Client: How does a nanobody grip a helical surface where nonpolar side chains lie among charged ones? It must cover the former without stranding the latter away from water. My target is an AAA family ATPase from Chloroflexota.

Target sequence: MDSPLISIVGPCSAGKSELARRLRAVGYRVKEVRQEHSGIPTLWRRFSSPDCLIYLDVDLQSAAQREGLEKPSSWWVEEREVRLVHAREHADLYIDTSALTPAEIFERALEFLDTEVTERNKKFHHRGH

Starting nanobody: DVQLVESGGGSVQAGGSLRLSCAASGRTFSNYVIAWFRQAPGKEREFVVAILWSSGITSYADSVKGRFTISVDNAKDTVYLQMNSLKPEDTAVYYCAAEDLDDDEDFEFKYWGLGTQVTVSS

Modelled complex:
């Protein structure tokens, strides 16, 4: 049986590869989409139909630190404001990783995936307020 | 050093239940993820379920959701896998595995038990 497909997007240095590795270790099918390197705003869904889209964000200053740079790259503004906008707007889970460890990012993703992707999140036919 | 010892395997008829135990020793496990994997003859080892020891967050393979339940007994340093509504497809050697959430840039389960056989007859 095929497990749910999880796609991970986000700017460079947000921790996508480490989260993917950890999720794969516990049985998820995971695809890292290089949305931040594409001129196609919808690349993340162009050639696949993910069951869940996770957006990992990082602020520019933290990204610079993670890369060993004194200041953020000008390319990173284009990533966030142009290339990643569609994915960020459609993400099922958004995590700002700026102050999180890889373990904390993994815990947040697992908690979401166990409760939301596993059919516990039944479609509600509510009329109430 | 980390040791994981599985027990509770055996033979049951389809629809039956078994409870596996994984006795863990050699560390404080609060910052570990513990998982069960299984391997049927001629097949690749596959993920069954994981639990983050201290938080209790779990992740189940789709094939076992609703039938299997993982839990931790902190007093005994033991992880349990309750297997209900067993099917012939669940027949495999079941392995307990562990990984420190903070230990490694290259996250993978590093500690493994020797396994316990589960056989489900139709």
């Amino acid at each position: 049986m095929d497990s749910p497909l999880i796609s991970i997007v986000g700017p460079c240095s947000a921790g996508k590869s480490e989260l993917a590795r950890r999720l794969r270790a516990v049985g998820y099918r995971v695809k890292e989409v290089r949305q931040e390197h594409s001129g196609i705003p919808t690349l993340w869904r162009r050639f696949s139909s993910p069951d869940c889209l996770i957006y990992l964000d990082v602020d520019l200053q933290s990204a610079a630190q993670r890369e060993g740079l004194e200041k953020p790259s000008s390319w990173w503004v284009e990533e966030r404001e142009v290339r990643l906008v569609h994915a960020r707007e459609h993400a099922d889970l958004y995590i700002d990783t700026s102050a999180l460890t890889p373990a904390e990012i993994f815990e947040r993703a697992l908690e979401f995936l166990d409760t939301e992707v596993t059919e516990r999140n039944k479609k509600f036919h509510h009329r109430g307020h | 050093d980390v040791q994981l010892v599985e027990s509770g395997g055996g033979s049951v008829q389809a629809g039956g239940s078994l409870r596996l135990s994984c006795a863990a020793s050699g560390r404080t496990f609060s910052n570990y993820v513990i998982a069960w994997f299984r391997q049927a003859p001629g097949k690749e080892r596959e993920f069954v379920v994981a639990i983050l020891w201290s938080s209790g967050i779990t992740s189940y393979a789709d094939s076992v959701k609703g039938r299997f339940t993982i839990s931790v007994d902190n007093a005994k340093d033991t992880v349990y896998l309750q297997m209900n509504s067993l099917k012939p497809e669940d027949t495999a050697v079941y392995y307990c595995a562990a990984e420190d959430l903070d230990d490694d840039e290259d996250f993978e389960f590093k500690y493994w038990g020797l396994g316990t056989q589960v056989t489900v007859s139709s």

Consultant: The structures and outcomes here are all computed, with no measured affinities behind them. Mutations always belong to the binder, and numbering runs sequentially along each chain, not by an antibody scheme.

Client: Does the I57P design, altered in CDR2, bind more or less avidly than the start?

Consultant: Less avidly, by prediction. Neither design docks convincingly, so contacts cannot explain why. The start remains the running best.

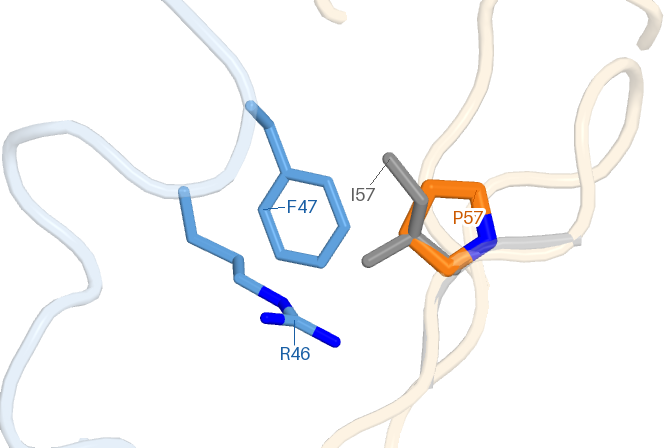
I57P near target Arg46 and Phe47, with the old binder laid onto the new pose; old side chains are gray, new ones orange and target residues blue. Dashes in these pictures mark polar contacts in a single prediction; the discussion ignores those that don't recur across predictions.

Client: Would D102F with F109Y, both in CDR3, help or hurt?

Consultant: Help greatly, the predictions say. A defined pose emerges, with binder Phe102 against target Ala103, while binder Tyr109 rests on target Ala25 and hydrogen-bonds to its backbone. A nonpolar ring plausibly suits alanine better than aspartate does, and tyrosine adds a hydrogen-bond donor, but neither earns separate credit. Both enter the running best.

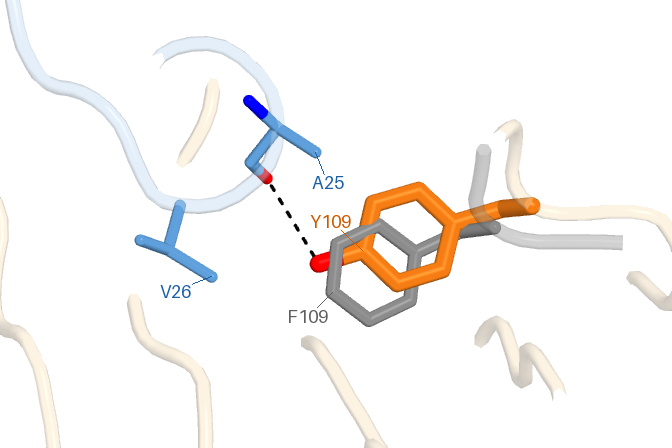
F109Y beside target Ala25 and Val26.

Client: Is L101I with F102D and Y109F deleterious to binding?

Consultant: Yes, severely so in the model. This is simply the start plus L101I, and it has no reliable placement. Undoing the previous pair, which touched target Ala103 and Ala25, could be explanation enough.

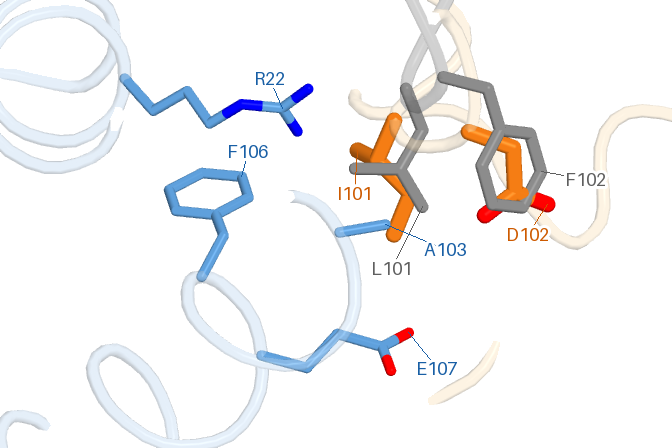
L101I and F102D with target Arg22, Ala103, Phe106 and Glu107.

Client: Does I57A with F107L bind more or less avidly than the running best?

Consultant: Far less avidly, as computed. Binder Ile57 lay against target Leu110, and Phe107 in CDR3 covered target Arg21, Arg22 and Ala25. No dependable pose survives, perhaps because both replacements offer less nonpolar surface.

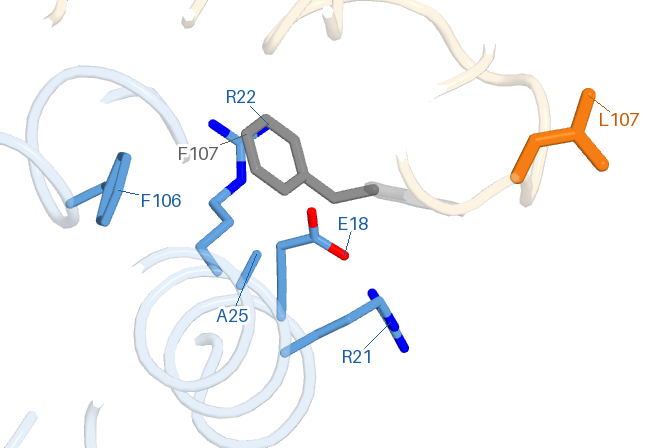
F107L laid onto the earlier pose, near target Arg21, Arg22 and Ala25.

Client: Would I57R, L101I and D104E together help or hurt?

Consultant: They are predicted to hurt badly, leaving the docking uncertain. Binder Leu101 nestled against target Ala103, Phe106 and Glu107, and binder Asp104 met target Pro102. Altered branching and length may spoil those fits, or the new arginine may sit poorly beside target Leu110.

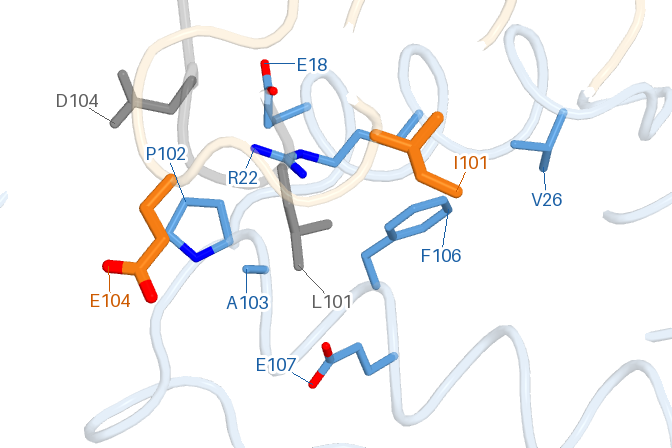
L101I and D104E with target Arg22, Pro102, Ala103 and Phe106.

Client: Is L101F alone deleterious?

Consultant: Yes, predicted binding weakens. Besides its side-chain packing, binder Leu101 made a backbone hydrogen bond to target Arg22, whereas the phenylalanine design finds no settled position. Both residues are hydrophobic, so I infer that size and shape matter here.

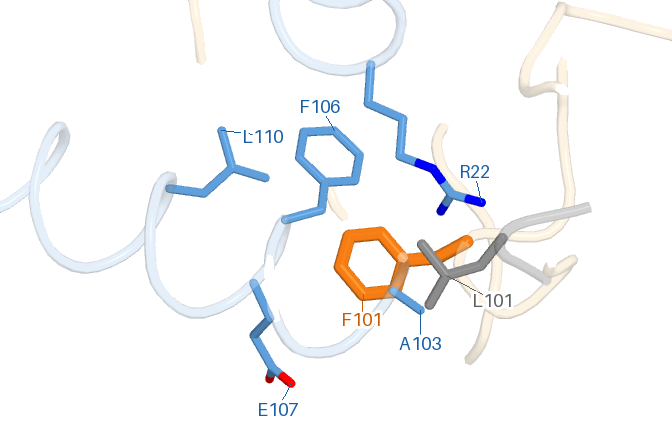
L101F among target Arg22, Ala103, Phe106, Glu107 and Leu110.

Client: Does S59Y with F107Y bind more or less avidly?

Consultant: Much less avidly, by prediction. Ser59 in CDR2 touched target Val26 and hydrogen-bonded to its backbone; the new design cannot be placed reliably. Extra bulk there, or a hydroxyl on the binder ring facing target Ala25, might interfere.

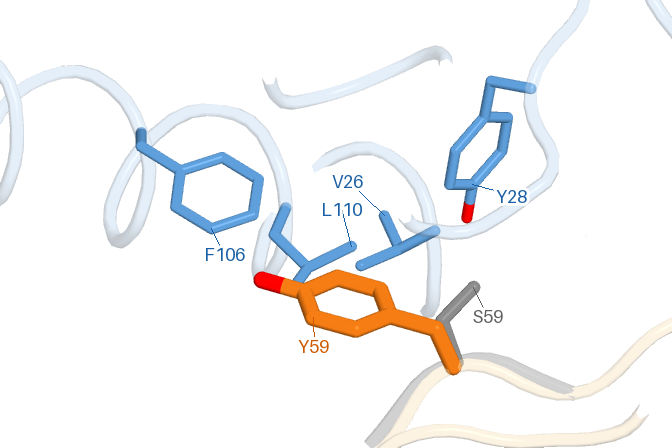
S59Y laid onto the earlier pose, near target Val26, Tyr28, Phe106 and Leu110.

Client: Would D104Q, D106Y and F107P, all in CDR3, help or hurt?

Consultant: Hurt considerably in the model, with no clear pose remaining. Binder Asp104 contacted target Pro102, while binder Asp106 only grazed target Arg21. Proline removes the broad Phe107 ring and constrains the loop, making it a suspect, though not a proven one.

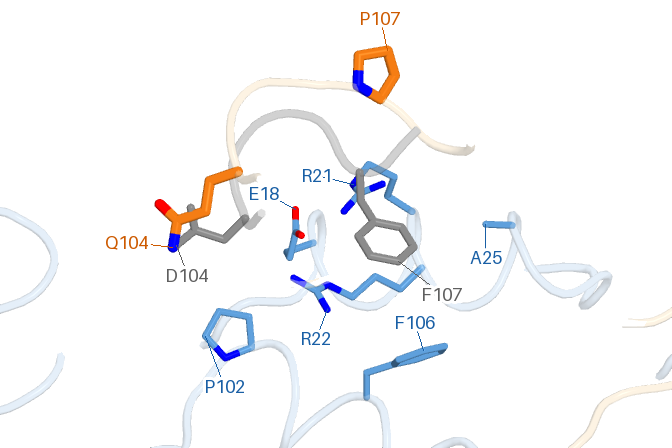
F107P and D104Q with target Arg21, Arg22, Ala25 and Pro102.

Client: Is L101D with F107L deleterious?

Consultant: Yes, strongly, as computed, and the docking becomes doubtful. Aspartate brings a charge where leucine met target Phe106 and the acidic Glu107, which is probably costly. Losing the ring over target Ala25 may compound that.

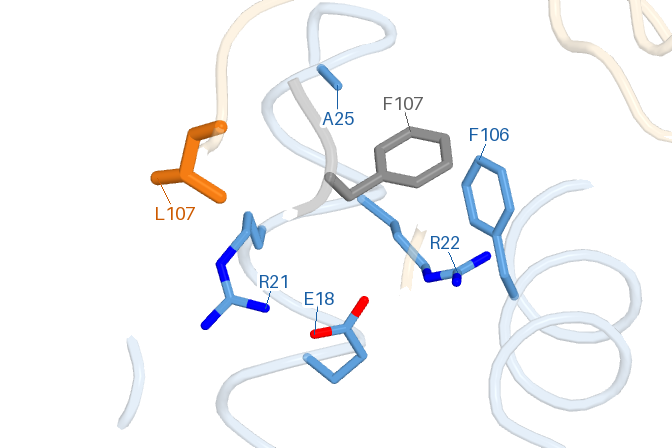
F107L superimposed on the earlier pose, with target Arg21, Arg22 and Ala25.

Client: Does S59R bind more or less avidly than the running best?

Consultant: More avidly, the prediction says. Where serine engaged only target Val26, arginine hydrogen-bonds to the backbones of target Val26 and Gly27 and lies against Val26 and Tyr28. Its reach and multiple donors seem suited to this helix end, where backbone carbonyls often lack partners. Binder Asp104 loses touch with target Pro102, but S59R is carried forward.

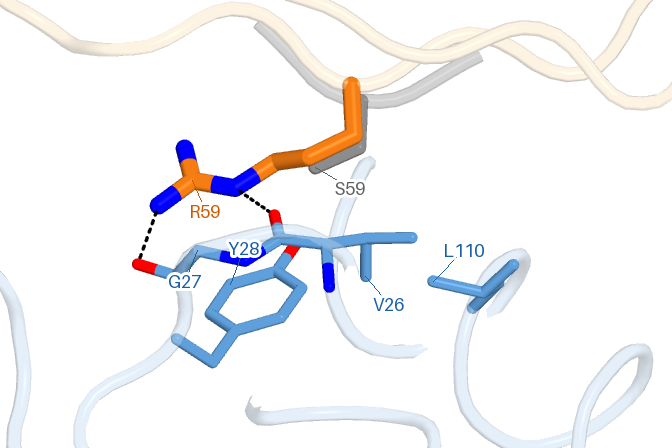
S59R with target Val26, Gly27, Tyr28 and Leu110.

Client: Would R59L with F107E help or hurt?

Consultant: Expect it to hurt greatly; no trustworthy pose is found. Leucine's side chain cannot replace arginine's hydrogen bonds, and glutamate is probably a poor substitute for a ring against target Arg22 and Ala25, despite the positive charge nearby.

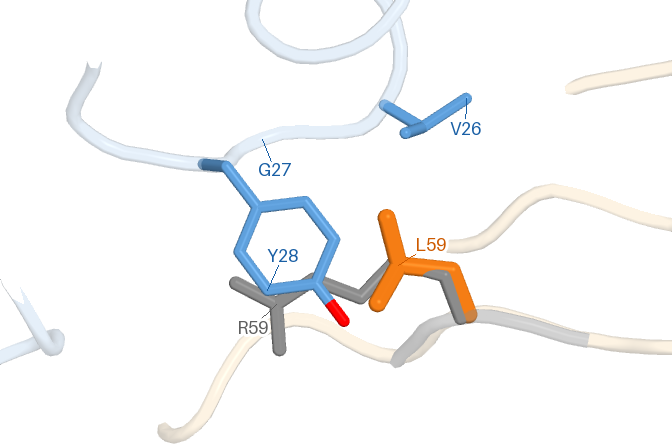
R59L laid onto the earlier pose, beside target Val26, Gly27 and Tyr28.

Client: Is R59S with D103Y deleterious?

Consultant: Yes, predicted binding falls sharply, and the placement is unresolved. Serine gives up arginine's reach to target Gly27, yet the earlier design differing only by having Asp103 did dock. That implicates D103Y. This CDR3 aspartate made a backbone hydrogen bond to target Arg22, and tyrosine may disturb the loop shape supporting it.

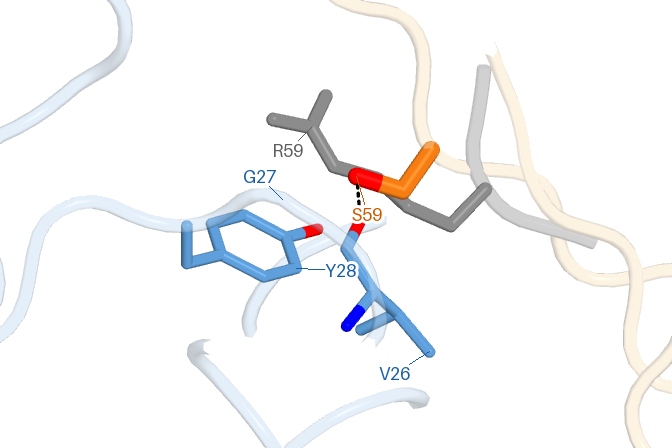
R59S beside target Val26, Gly27 and Tyr28.

Client: Does the design with V33Y, R59E and E105Q bind more or less avidly?

Consultant: Far less avidly in the model, without a credible pose. Val33 in CDR1 and Glu105 in CDR3 merely brushed target Phe106 and Glu18, respectively. I suspect the charge reversal at binder position 59, since a carboxylate cannot donate hydrogen bonds to carbonyls, but the other mutations may contribute.

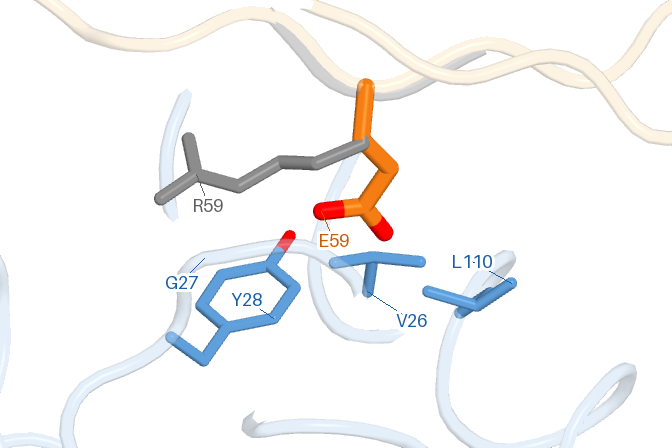
R59E laid onto the earlier pose, near target Val26, Gly27 and Tyr28.

Client: Would L52I, I57L and E99I help or hurt?

Consultant: Help, according to the prediction. In CDR2, Ile52 keeps leucine's contacts with target Glu107 and Leu110 and adds Phe106. Binder Leu57 trades target Leu110 for Glu107 while retaining Glu111. In CDR3, Ile99 just grazes target Ala25, where glutamate had no consistent partner.

Elsewhere, binder Asp104 gains a salt bridge to target Arg22 and regains Pro102, while binder Asp106 loses its salt bridge to target Arg21. A closer fit along the helix may explain the gain, though no single mutation can claim it. All three join the running best.

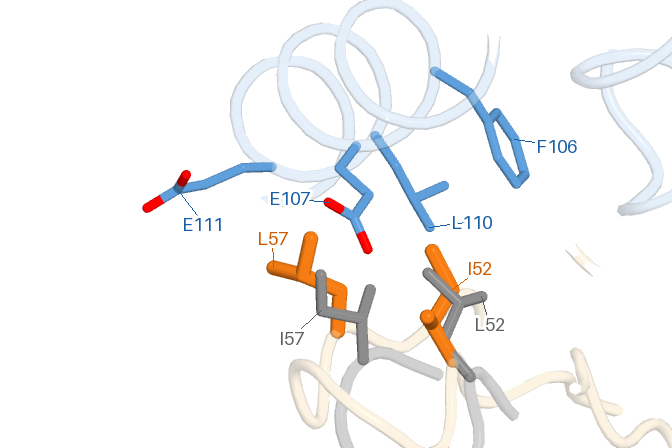
I57L and L52I with target Phe106, Glu107, Leu110 and Glu111.

Client: Is L57N with R59Y and L101R deleterious?

Consultant: Yes, highly deleterious by prediction, and the pose shifts. Binder Asn57 and Tyr59 hydrogen-bond to target Asp114, the tyrosine also touching target Val26, Tyr28 and Leu110. Binder Arg101 forms a salt bridge with target Glu107, and binder Asp104 hydrogen-bonds to target Thr101.

However, the bonds to the target backbone at Val26 and Gly27 disappear. Binder positions 52 and 101 leave target Phe106, positions 101 and 102 leave target Ala103, and binder Ala50 leaves target Val26. The new polar contacts apparently cannot repay those losses.

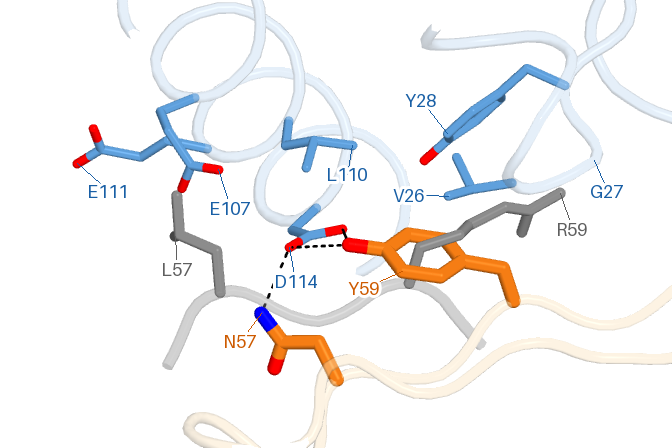
R59Y and L57N with target Val26, Tyr28, Leu110 and Asp114.

Client: Does E105Q with F107E and Y109L bind more or less avidly?

Consultant: Much less avidly, as modelled, with no secure docking. Binder Glu105 only skimmed target Arg21, but both replaced rings met target Ala25, and the tyrosine hydrogen-bonded to its backbone. Removing that aromatic pair seems the likelier cause.

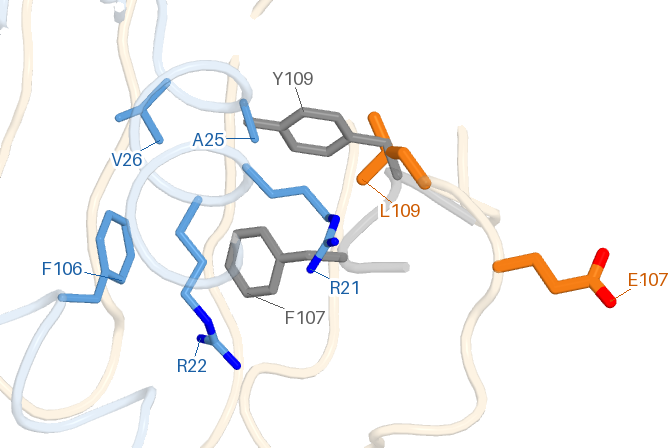
F107E and Y109L laid onto the earlier pose, near target Arg22, Ala25 and Val26.

Client: Which design is best overall?

Consultant: The one carrying L52I, I57L, S59R, E99I, D102F and F109Y. Its predicted binding is far better than the start's, although confidence in its interface is only moderate.

Final nanobody: DVQLVESGGGSVQAGGSLRLSCAASGRTFSNYVIAWFRQAPGKEREFVVAIIWSSGLTRYADSVKGRFTISVDNAKDTVYLQMNSLKPEDTAVYYCAAIDLFDDEDFEYKYWGLGTQVTVSS

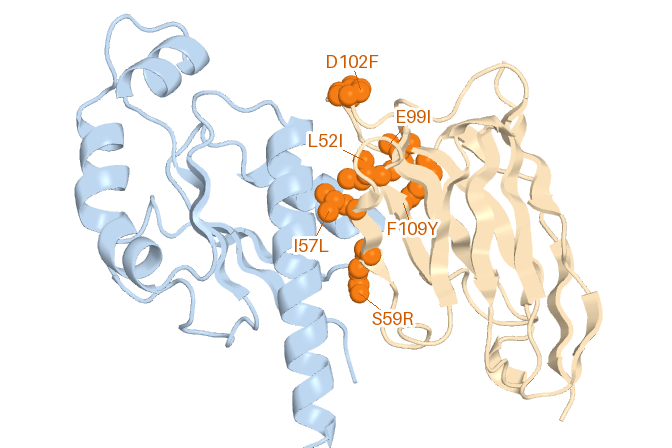
The final complex, with the target pale blue, the binder pale orange and side chains that differ from the start as orange spheres.

Client: What does this target want from a binder?

Consultant: The predictions favor well-fitted nonpolar side chains across two helices. On one, binder Ile52, Leu57, Leu101 and Phe102 cover the target face running from Ala103 to Glu111. On the other, the aromatic binder residues Phe107 and Tyr109 meet target Ala25, while binder Ala50 and framework Phe47 cover target Val26.

They also favor a long hydrogen-bond donor, binder Arg59, at the target backbone of Val26 and Gly27. Binder Asp103 and Asp104 engage target Arg22, and framework Lys65 pairs with target Asp114 and Thr118.

They argue against phenylalanine at binder position 101 and tyrosine at 103. Every replacement of binder Phe107 also fares poorly, though always alongside other mutations. Finally, they discourage adding salt bridges and hydrogen bonds at the expense of the existing packing and backbone contacts.